# Side-chain changes in a minibinder against a TIGR01244 family phosphatase

The target is a TIGR01244 family phosphatase from Alphaproteobacteria.

Target sequence: MNIRQISDAYSVSPQISVEDVAAIKAAGFKSVICNRPDNEDPGQPSAGEIKAAVEAAGLEFRWVPVISGQMTAQNVDDQAEALDALPGPVFAYCRSGTRCTNLYAAVQQSRG

Starting binder sequence: SPREALRELAAELKAIAREESRRHPRQMEPFLIEAGARIRRAARELGVPQDDEFEDWMDQAMNEIFLIFYRQLLLYRRRKARRAAQ

Predicted structure:
């Protein structure tokens, strides 16, 4: 599992599996955000499958899908609302972590 | 090389985005859709496979364009809000 810490409250990762959820919890994360739409690649776990595993482990989950190359202002607003509502620290994932990283930066810019 | 040509196209699109975002800050979404379509079309024409490496690069390139436009959209919204309050 390849975690990159962006801030004290927010870390990013490439796509995870349901088997990764135990390690995410053990690392101290309280919430998971999925920034990836379903069905981007063959064999991709659905956001719903990950949600079920995350919630079974006692963590909170939010789905804010960002279409690759087509991030929107609504995506930024939705991510900001999720970050405000969810207990930290937050673990976010997409295909590679790039969309999660960029979306967080856009949230900070919207507040500065 | 084909990948260098794609990087040049992305740089050109960033320059266009800087000008267009100042003039038409509310046109971010259609600009991004067209910019993305142009890059993908160029990749196909140049024979560059749209594999995981391409998609990671594409996300990064499109985010740079998004942030250029998004900054101007935010400035526009703040100016509009200030005028409405007067």
């Amino acid at each position: 599992m390849n975690i990159r810490q962006i801030s004290d409250a927010y870390s990013v990762s490439p796509q995870i599996s349901v088997e990764d959820v135990a390690a995410i919890k053990a690392a101290g994360f309280k919430s998971v955000i999925c920034n990836r739409p379903d069905n981007e690649d063959p064999g991709q776990p659905s956001a719903g499958e990950i949600k079920a595993a995350v919630e079974a482990a006692g963590l909170e989950f939010r789905w804010v899908p960002v279409i690759s190359g087509q991030m929107t202002a609504q995506n930024v607003d939705d991510q900001a609302e999720a970050l405000d509502a969810l207990p930290g620290p937050v673990f976010a994932y997409c295909r590679s972590g790039t969309r999660c990283t960029n979306l967080y930066a856009a949230v900070q810019q919207s507040r500065g | 090389s084909p990948r260098e040509a794609l990087r040049e196209l992305a740089a050109e699109l960033k320059a266009i985005a800087r000008e267009e975002s100042r003039r038409h800050p509310r046109q971010m979404e259609p600009f991004l859709i067209e910019a993305g379509a142009r890059i993908r079309r160029a990749a196909r024409e140049l024979g560059v496979p749209q594999d995981d490496e391409f998609e990671d690069w594409m996300d990064q390139a499109m985010n740079e364009i998004f942030l250029i436009f998004y900054r101007q959209l935010l400035l526009y919204r703040r100016r509009k809000a200030r005028r409405a309050a007067q």

All structures here are computer models, and every effect on binding is predicted from them rather than measured.

## 1. Arg40Glu and Phe66Tyr

Q: In the starting design, binder Arg40 only grazes target Ser68, while binder Phe66 rests against target Met71 and Thr72. What do Arg40Glu and Phe66Tyr do together?

A: Predicted binding is much weaker, and the start remains the current lead. The variant cannot be placed reliably on the target. The added hydroxyl may suit the Met71 surface poorly, but the charge reversal could also be responsible.

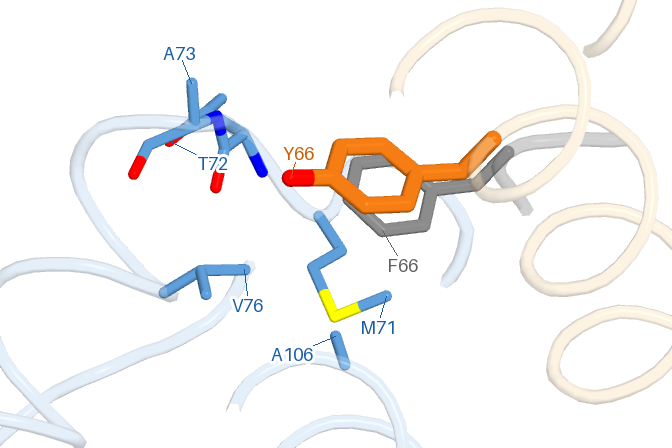
Phe66Tyr, with the old side chain in gray, the new one in orange and target residues, including Met71 and Thr72, in blue. In every panel, a dashed line is a polar contact in that particular model; a bond that most other predictions lack is treated as absent in the text.

## 2. Asp52Gln and Tyr70Lys

Q: Binder Asp52 sits near the like charge of target Asp41, and binder Tyr70 lies across target Ala73, Val76, Ala106 and Ser110. How does Asp52Gln with Tyr70Lys fare?

A: It is a far poorer predicted binder, with no dependable bound structure. Removing a repulsion should do little harm, so the likelier cause is a charged, flexible lysine replacing a ring on a mostly nonpolar patch.

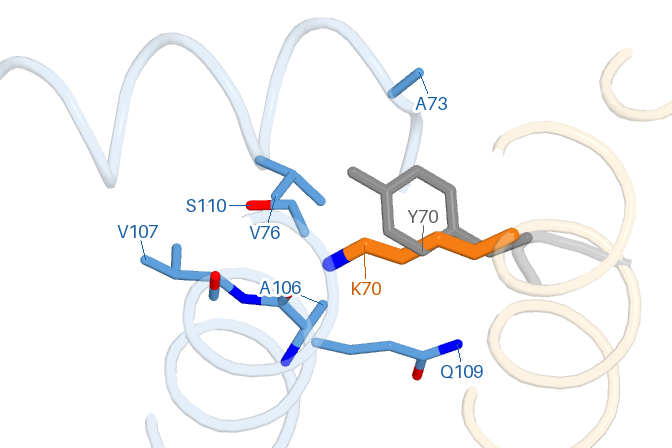
Tyr70Lys, overlaid on the earlier design's pose, with target Ala73, Val76, Ala106 and Ser110.

## 3. Asp56Trp and Asp59His

Q: Binder Asp56 hydrogen-bonds to target Ser96. Binder Asp59 hydrogen-bonds to target Ser68, touches Thr98 and forms a salt bridge with Arg99. What follows from Asp56Trp and Asp59His?

A: Predicted affinity falls sharply, and the model settles on no clear binding mode. Both acids face a polar, arginine-bearing part of the target, where rings probably cost charge pairing and add awkward bulk.

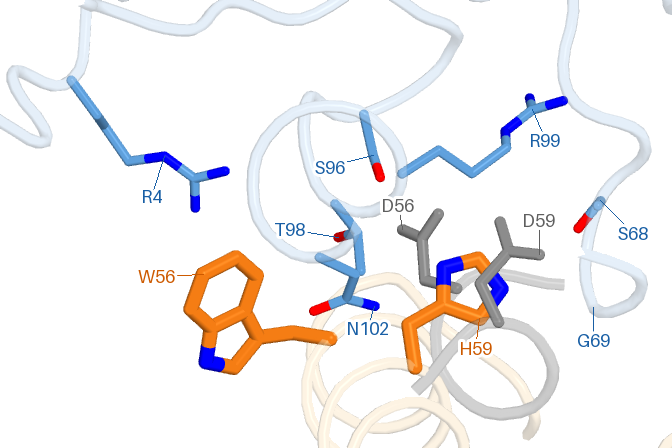
Asp56Trp and Asp59His with target Ser68, Ser96, Thr98 and Arg99.

## 4. Asp59Ala and Phe66Tyr

Q: Binder Asp59 pairs with target Arg99, and binder Phe66 covers target Met71 and Thr72. What if Asp59Ala accompanies Phe66Tyr?

A: The calculation strongly disfavors the pair and gives no trustworthy contacts. Alanine can make neither the salt bridge nor the hydrogen bond of aspartate. However, Phe66Tyr also appears in variant 1, so either change could account for the loss.

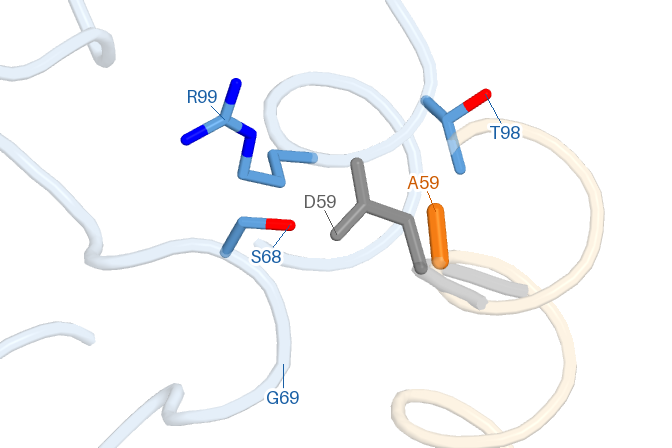
Asp59Ala, superimposed on the earlier design's pose, with target Ser68, Thr98 and Arg99.

## 5. Met62Asn

Q: Binder Met62 lies against Gly69 in a target loop. What is the effect of Met62Asn alone?

A: Predicted binding is weaker. Asn62 keeps the contact and hydrogen-bonds to the Gly69 backbone, while binder Glu29 gains a bond to the backbone of target Ala73. These bonds may not repay the cost of stripping water from an amide and losing methionine's nonpolar surface.

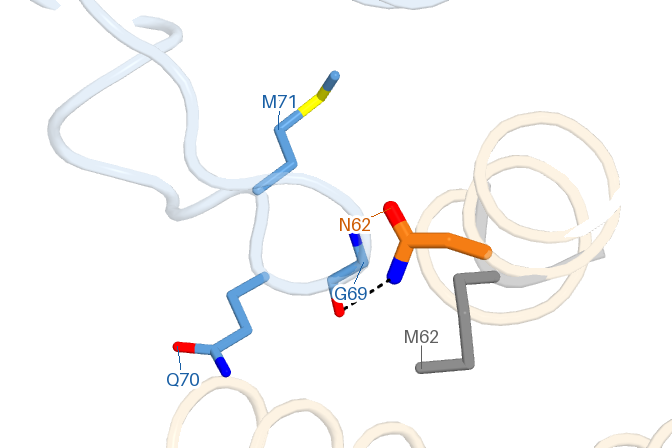
Met62Asn beside target Gly69, Gln70 and Met71.

## 6. Glu55Asp and Asp59Glu

Q: Binder Glu55 leans on target Arg95, and binder Asp59 engages target Ser68, Thr98 and Arg99. Does exchanging their lengths through Glu55Asp and Asp59Glu matter?

A: Predicted affinity is about the same, so the current lead stays. Glu59 keeps the old contacts and adds a salt bridge to Arg95, which Asp55 hardly reaches. Binder Asp56 trades target Ser96 for Arg95, and the repulsion at binder Asp52 disappears. Gains and losses may cancel.

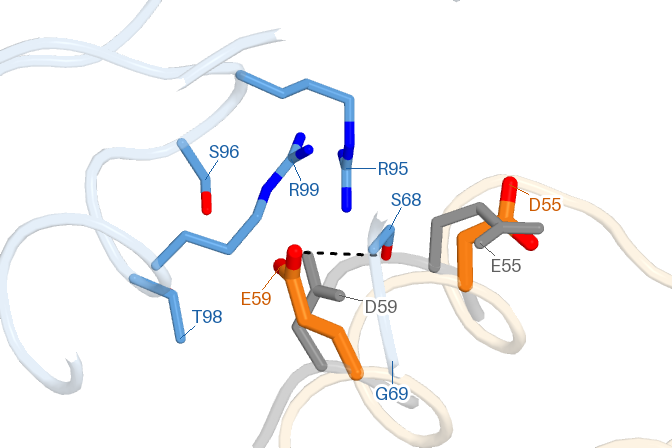
Glu55Asp and Asp59Glu with target Ser68, Arg95 and Arg99.

## 7. Leu32Lys and Asp52Pro

Q: Binder Leu32 brushes target Met71, and binder Asp52 is close to target Asp41. How do Leu32Lys and Asp52Pro compare with the current lead?

A: They make a poorer predicted binder. Lys32 hydrogen-bonds to the Met71 backbone, and Pro52 just reaches target Arg95. Binder Asp56 again switches from Ser96 to Arg95, and binder Asn63 loses its hydrogen bond to target Asn102. That loss, or proline's effect on the binder's third helix, may outweigh the gains.

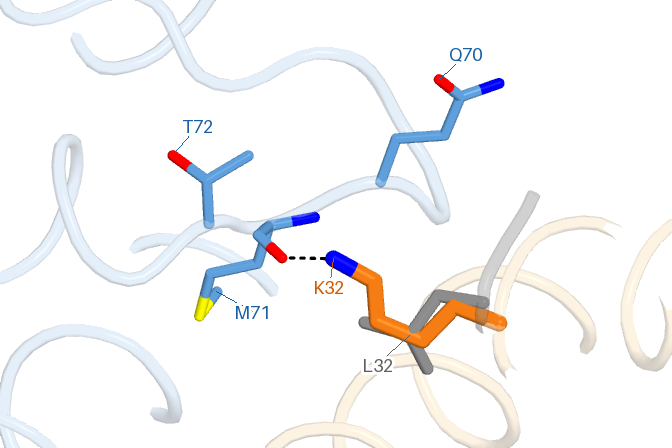
Leu32Lys near target Gln70, Met71 and Thr72.

## 8. Glu55Gln

Q: Binder Glu55 rests on target Arg95. What happens when Glu55Gln removes its charge?

A: Predicted binding is essentially unchanged, and the change is not kept. Gln55 makes only glancing contact with target Ser68 and Arg95, suggesting that neither the charge nor the contact here contributes much.

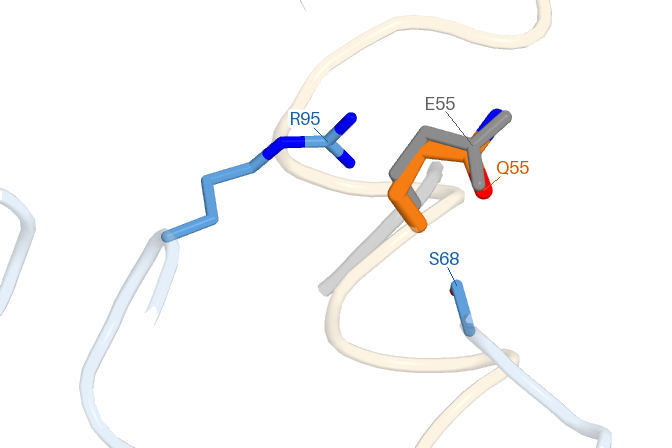
Glu55Gln with target Ser68 and Arg95.

## 9. Asp59Phe and Asn63Gln

Q: Binder Asp59 bonds with target Ser68 and Arg99, and binder Asn63 hydrogen-bonds to target Asn102. What comes of Asp59Phe with Asn63Gln?

A: Predicted affinity falls steeply, leaving no credible bound arrangement. Phenylalanine offers no negative charge to Arg99, a plausible cause, though the longer amide at position 63 may contribute.

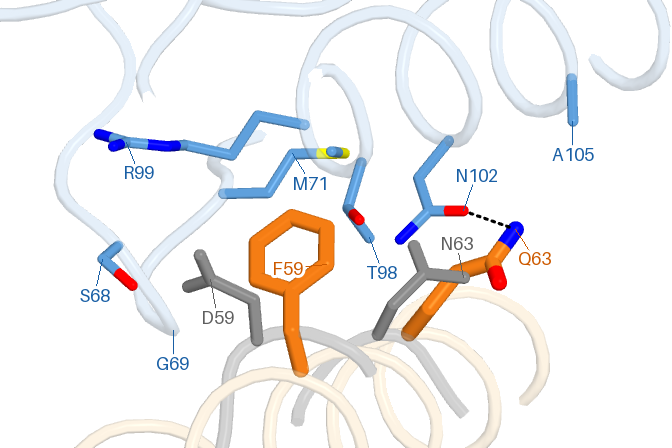
Asp59Phe and Asn63Gln with target Ser68, Arg99 and Asn102.

## 10. Ile33Thr and Gln60Leu

Q: Binder Ile33 contacts target Gln70, while binder Gln60 skims target Thr98. Where do Ile33Thr and Gln60Leu leave the design?

A: The calculation has no real preference, and neither change is kept. Thr33 lets go of the target as Leu60 settles against Thr98, and binder Glu55 shifts from target Arg95 to Ser68. One small nonpolar contact seems to substitute for another.

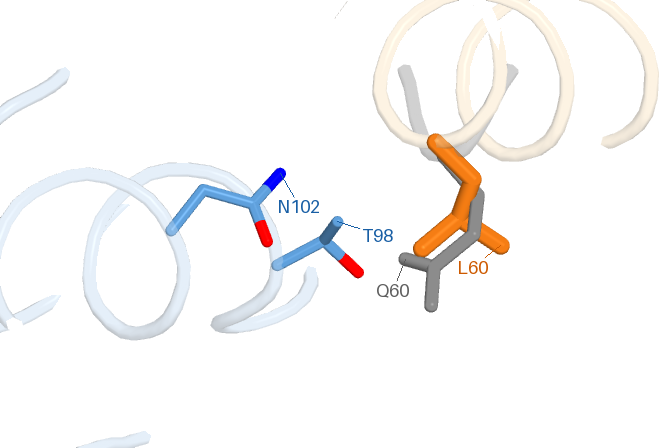
Gln60Leu beside target Thr98 and Asn102.

## 11. Asp59Tyr and Tyr70Gln

Q: Binder Asp59 pairs with target Arg99, and binder Tyr70 covers the patch around target Val76. What do Asp59Tyr and Tyr70Gln bring?

A: Predicted binding is far weaker, and the binder's placement is uncertain. The variant removes both a salt bridge and a broad aromatic contact, and either loss might be enough.

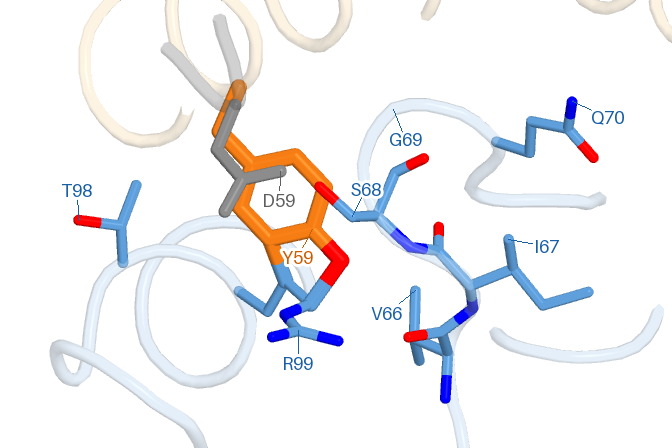
Asp59Tyr with target Ser68, Gly69, Thr98 and Arg99.

## 12. Glu29Ser and Asp59Glu

Q: Binder Glu29 touches target Thr72, and binder Asp59 sits among target Ser68, Thr98 and Arg99. How does Glu29Ser with Asp59Glu fare?

A: It is a better predicted binder and becomes the current lead. Glu59 bridges target Arg95 and Arg99 while holding Ser68, and binder Asp56 moves from Ser96 to Arg95. Ser29 scarcely meets Thr72, which binder Met28 now contacts. Glutamate's reach may help, but the same change gives no net gain in variant 6, so the credit belongs to the pair.

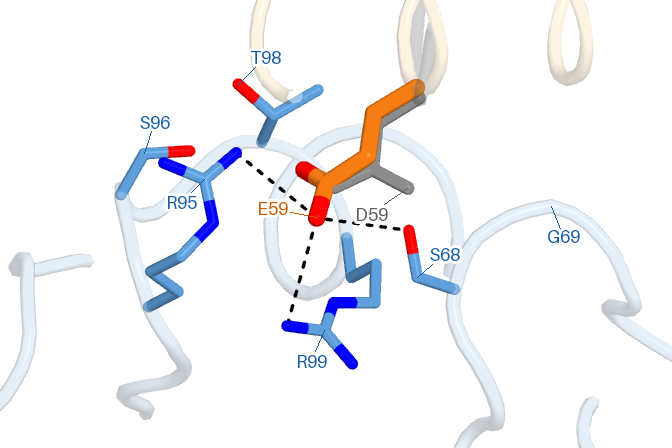
Asp59Glu with target Ser68, Arg95 and Arg99.

## 13. Glu34Ala

Q: Glu34, in the binder's second helix, has no lasting contact with the target. Does Glu34Ala make a difference?

A: Predicted affinity holds level, and the current lead keeps Glu34. Alanine makes no steady contact either, as expected for a position outside the interface.

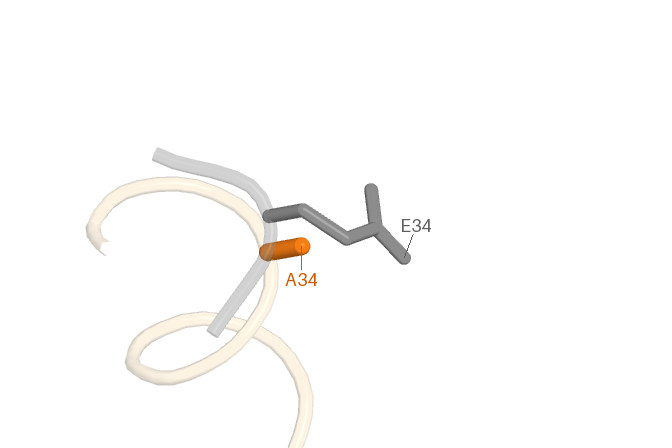
Glu34Ala, with no target residue near enough to draw.

## 14. Glu59Thr and Asn63Arg

Q: Binder Glu59 links target Ser68, Arg95 and Arg99, while binder Asn63 bonds to target Asn102. What is the result of Glu59Thr and Asn63Arg?

A: The variant is heavily disfavored by the calculation, and no reliable complex emerges. Removing an acid and adding a positive charge near the target's arginines probably spoils the charge match.

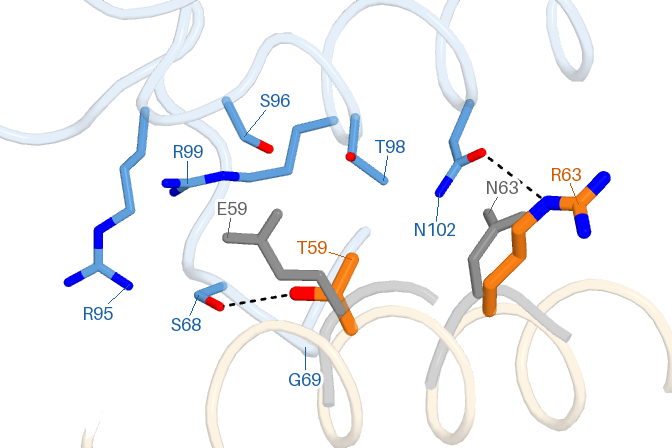
Glu59Thr and Asn63Arg with target Arg95, Arg99 and Asn102.

## 15. Leu32Val and Phe66Leu

Q: In the current lead, binder Leu32 lightly contacts target Gly69 and Met71, and binder Phe66 sits against target Met71 and Ala106. What about Leu32Val with Phe66Leu?

A: This is a much poorer predicted binder, without a well-defined position on the target. Both side chains stay nonpolar but shrink. The lost ring is the likelier cause, since Leu32 has so little contact.

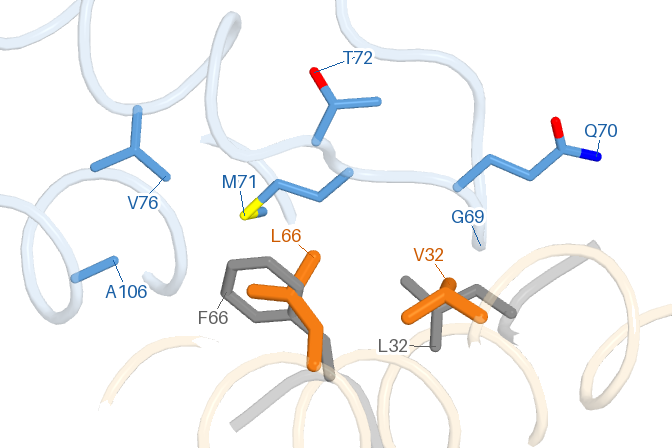
Leu32Val and Phe66Leu with target Gly69, Met71 and Ala106.

## 16. Phe66Ile

Q: With binder Phe66 resting on target Met71 and Ala106, what does Phe66Ile do by itself?

A: Predicted affinity falls a long way, and the new contacts cannot be assigned. Here the loss traces to position 66 alone. Nonpolar character is apparently insufficient, and the site may need phenylalanine's flat shape and reach.

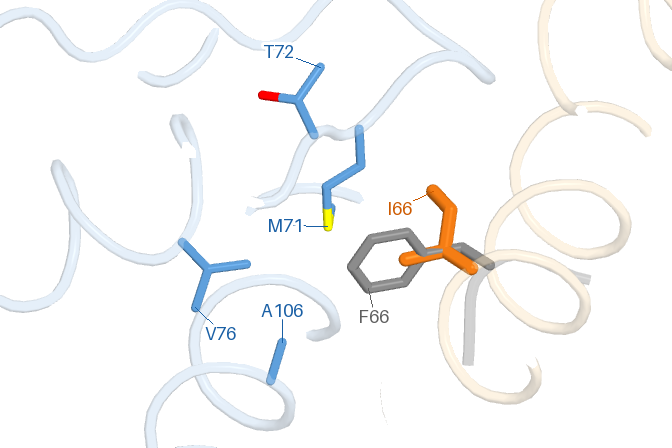
Phe66Ile, placed on the earlier design's pose, with target Met71, Thr72, Val76 and Ala106.

## 17. Leu67Lys and Tyr70Phe

Q: Binder Leu67 now only grazes target Gln109, and binder Tyr70 contacts target Ala73, Val76 and Ser110. How do Leu67Lys and Tyr70Phe perform?

A: Predicted binding is much weaker. Phe70 retains Ala73 and Val76 but loses Ser110, and Lys67 finds no stable partner. The tyrosine hydroxyl may matter, or lysine may be unwelcome beside the nonpolar patch. These modest contact differences do not fully explain so large a drop.

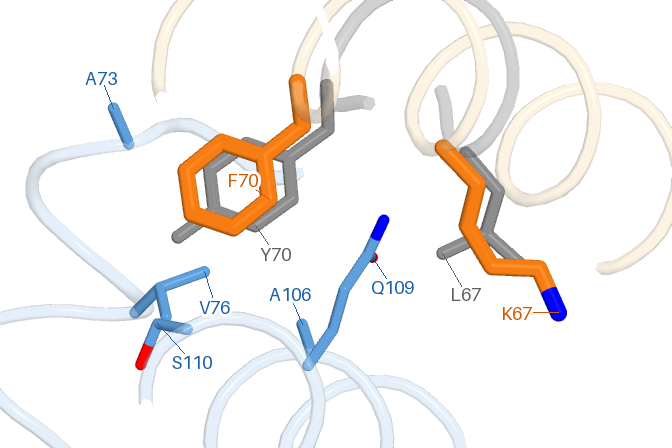
Leu67Lys and Tyr70Phe with target Ala73, Val76, Gln109 and Ser110.

## 18. Asn63Phe

Q: Binder Asn63 lies against target Asn102 and hydrogen-bonds to it. What happens with Asn63Phe?

A: Predicted affinity rises, and this variant becomes the current lead. Phe63 gives up the hydrogen bond but stays against Asn102 and reaches target Met71. Binder Glu59 gains contact with target Thr98 and loses its salt bridge to Arg95. The ring probably extends the nonpolar surface beside binder Phe66 by enough to outweigh the lost bonds.

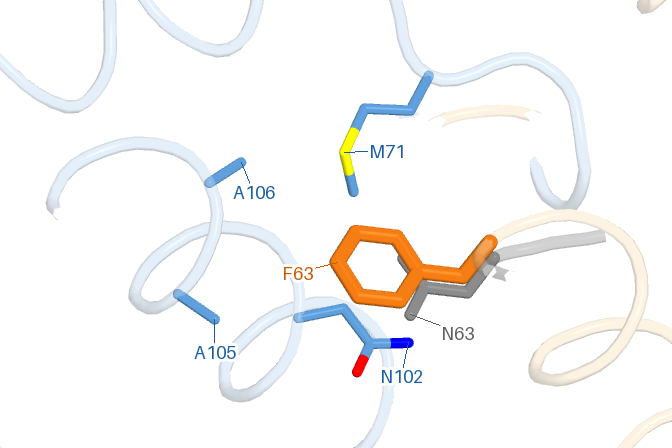
Asn63Phe with target Met71, Asn102, Ala105 and Ala106.

## 19. Met58Phe and Arg77Asn

Q: Binder Met58 has no consistent target contact, and binder Arg77 just brushes target Ala73 and Asp77. What do Met58Phe and Arg77Asn yield?

A: The pair is favored by the calculation, and both changes are kept. Phe58 lies on target Gly69, while Asn77 stays clear of the target. Binder Asp56 regains its bond to target Ser96, and binder Glu59 leaves Thr98. Glycine exposes backbone that a flat ring can cover, which may explain the gain, although Arg77Asn could share in it.

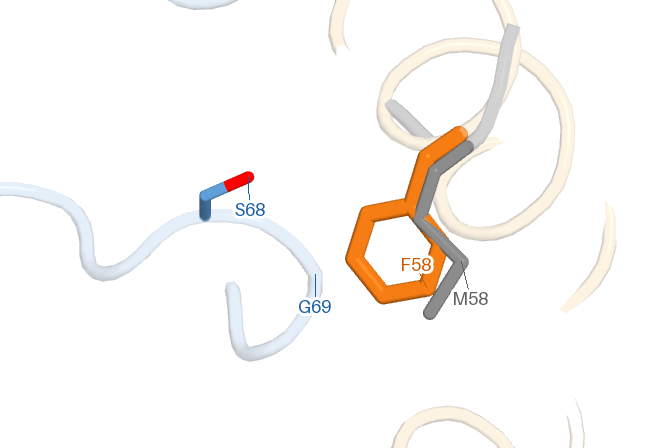
Met58Phe beside target Ser68 and Gly69.

## What this target wants from a binder

Variant 19 is the best overall and a far better predicted binder than the start. It carries Glu29Ser, Met58Phe, Asp59Glu, Asn63Phe and Arg77Asn.

Final binder sequence: SPREALRELAAELKAIAREESRRHPRQMSPFLIEAGARIRRAARELGVPQDDEFEDWFEQAMFEIFLIFYRQLLLYNRRKARRAAQ

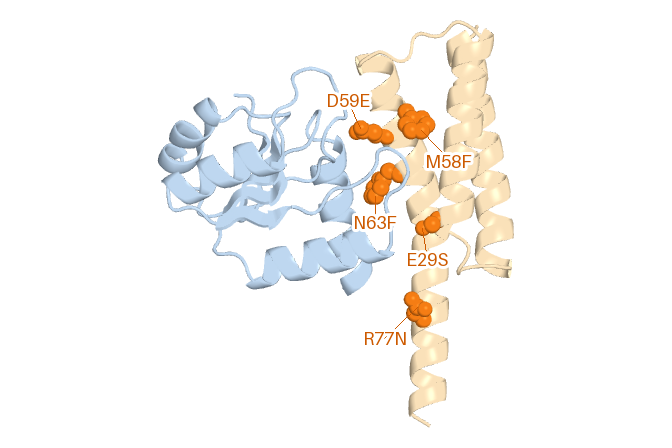
The final complex, with the target in pale blue, the binder in pale orange and side chains that differ from the start as orange spheres.

The predictions favor an interface carried by the binder's third helix, acidic at one end and largely aromatic further along. In the final model, binder Asp52, Asp56 and Glu59 all pair with target Arg95, though these bridges vary between models. Glu59 also holds target Ser68 and Arg99. Every variant lacking an acid at position 59 has much weaker predicted binding, although each carries a second change.

Along the rest of the helix, the predictions favor large, mostly nonpolar side chains: binder Phe58 and Met62 over target Gly69, binder Phe63 and Phe66 around target Met71, and binder Tyr70 across target Ala73, Val76 and Ser110, with Leu74 at the binder's edge. Single changes support Met62, Phe63 and Phe66 most directly, while binder positions 34 and 55 tolerate the substitutions tried.

The calculations argue against removing the acid at 59, placing a short polar residue at 62 or replacing Phe66, and, from paired changes only, against replacing Tyr70. Near target Gly69 and Met71, they favor close nonpolar coverage over an extra hydrogen bond.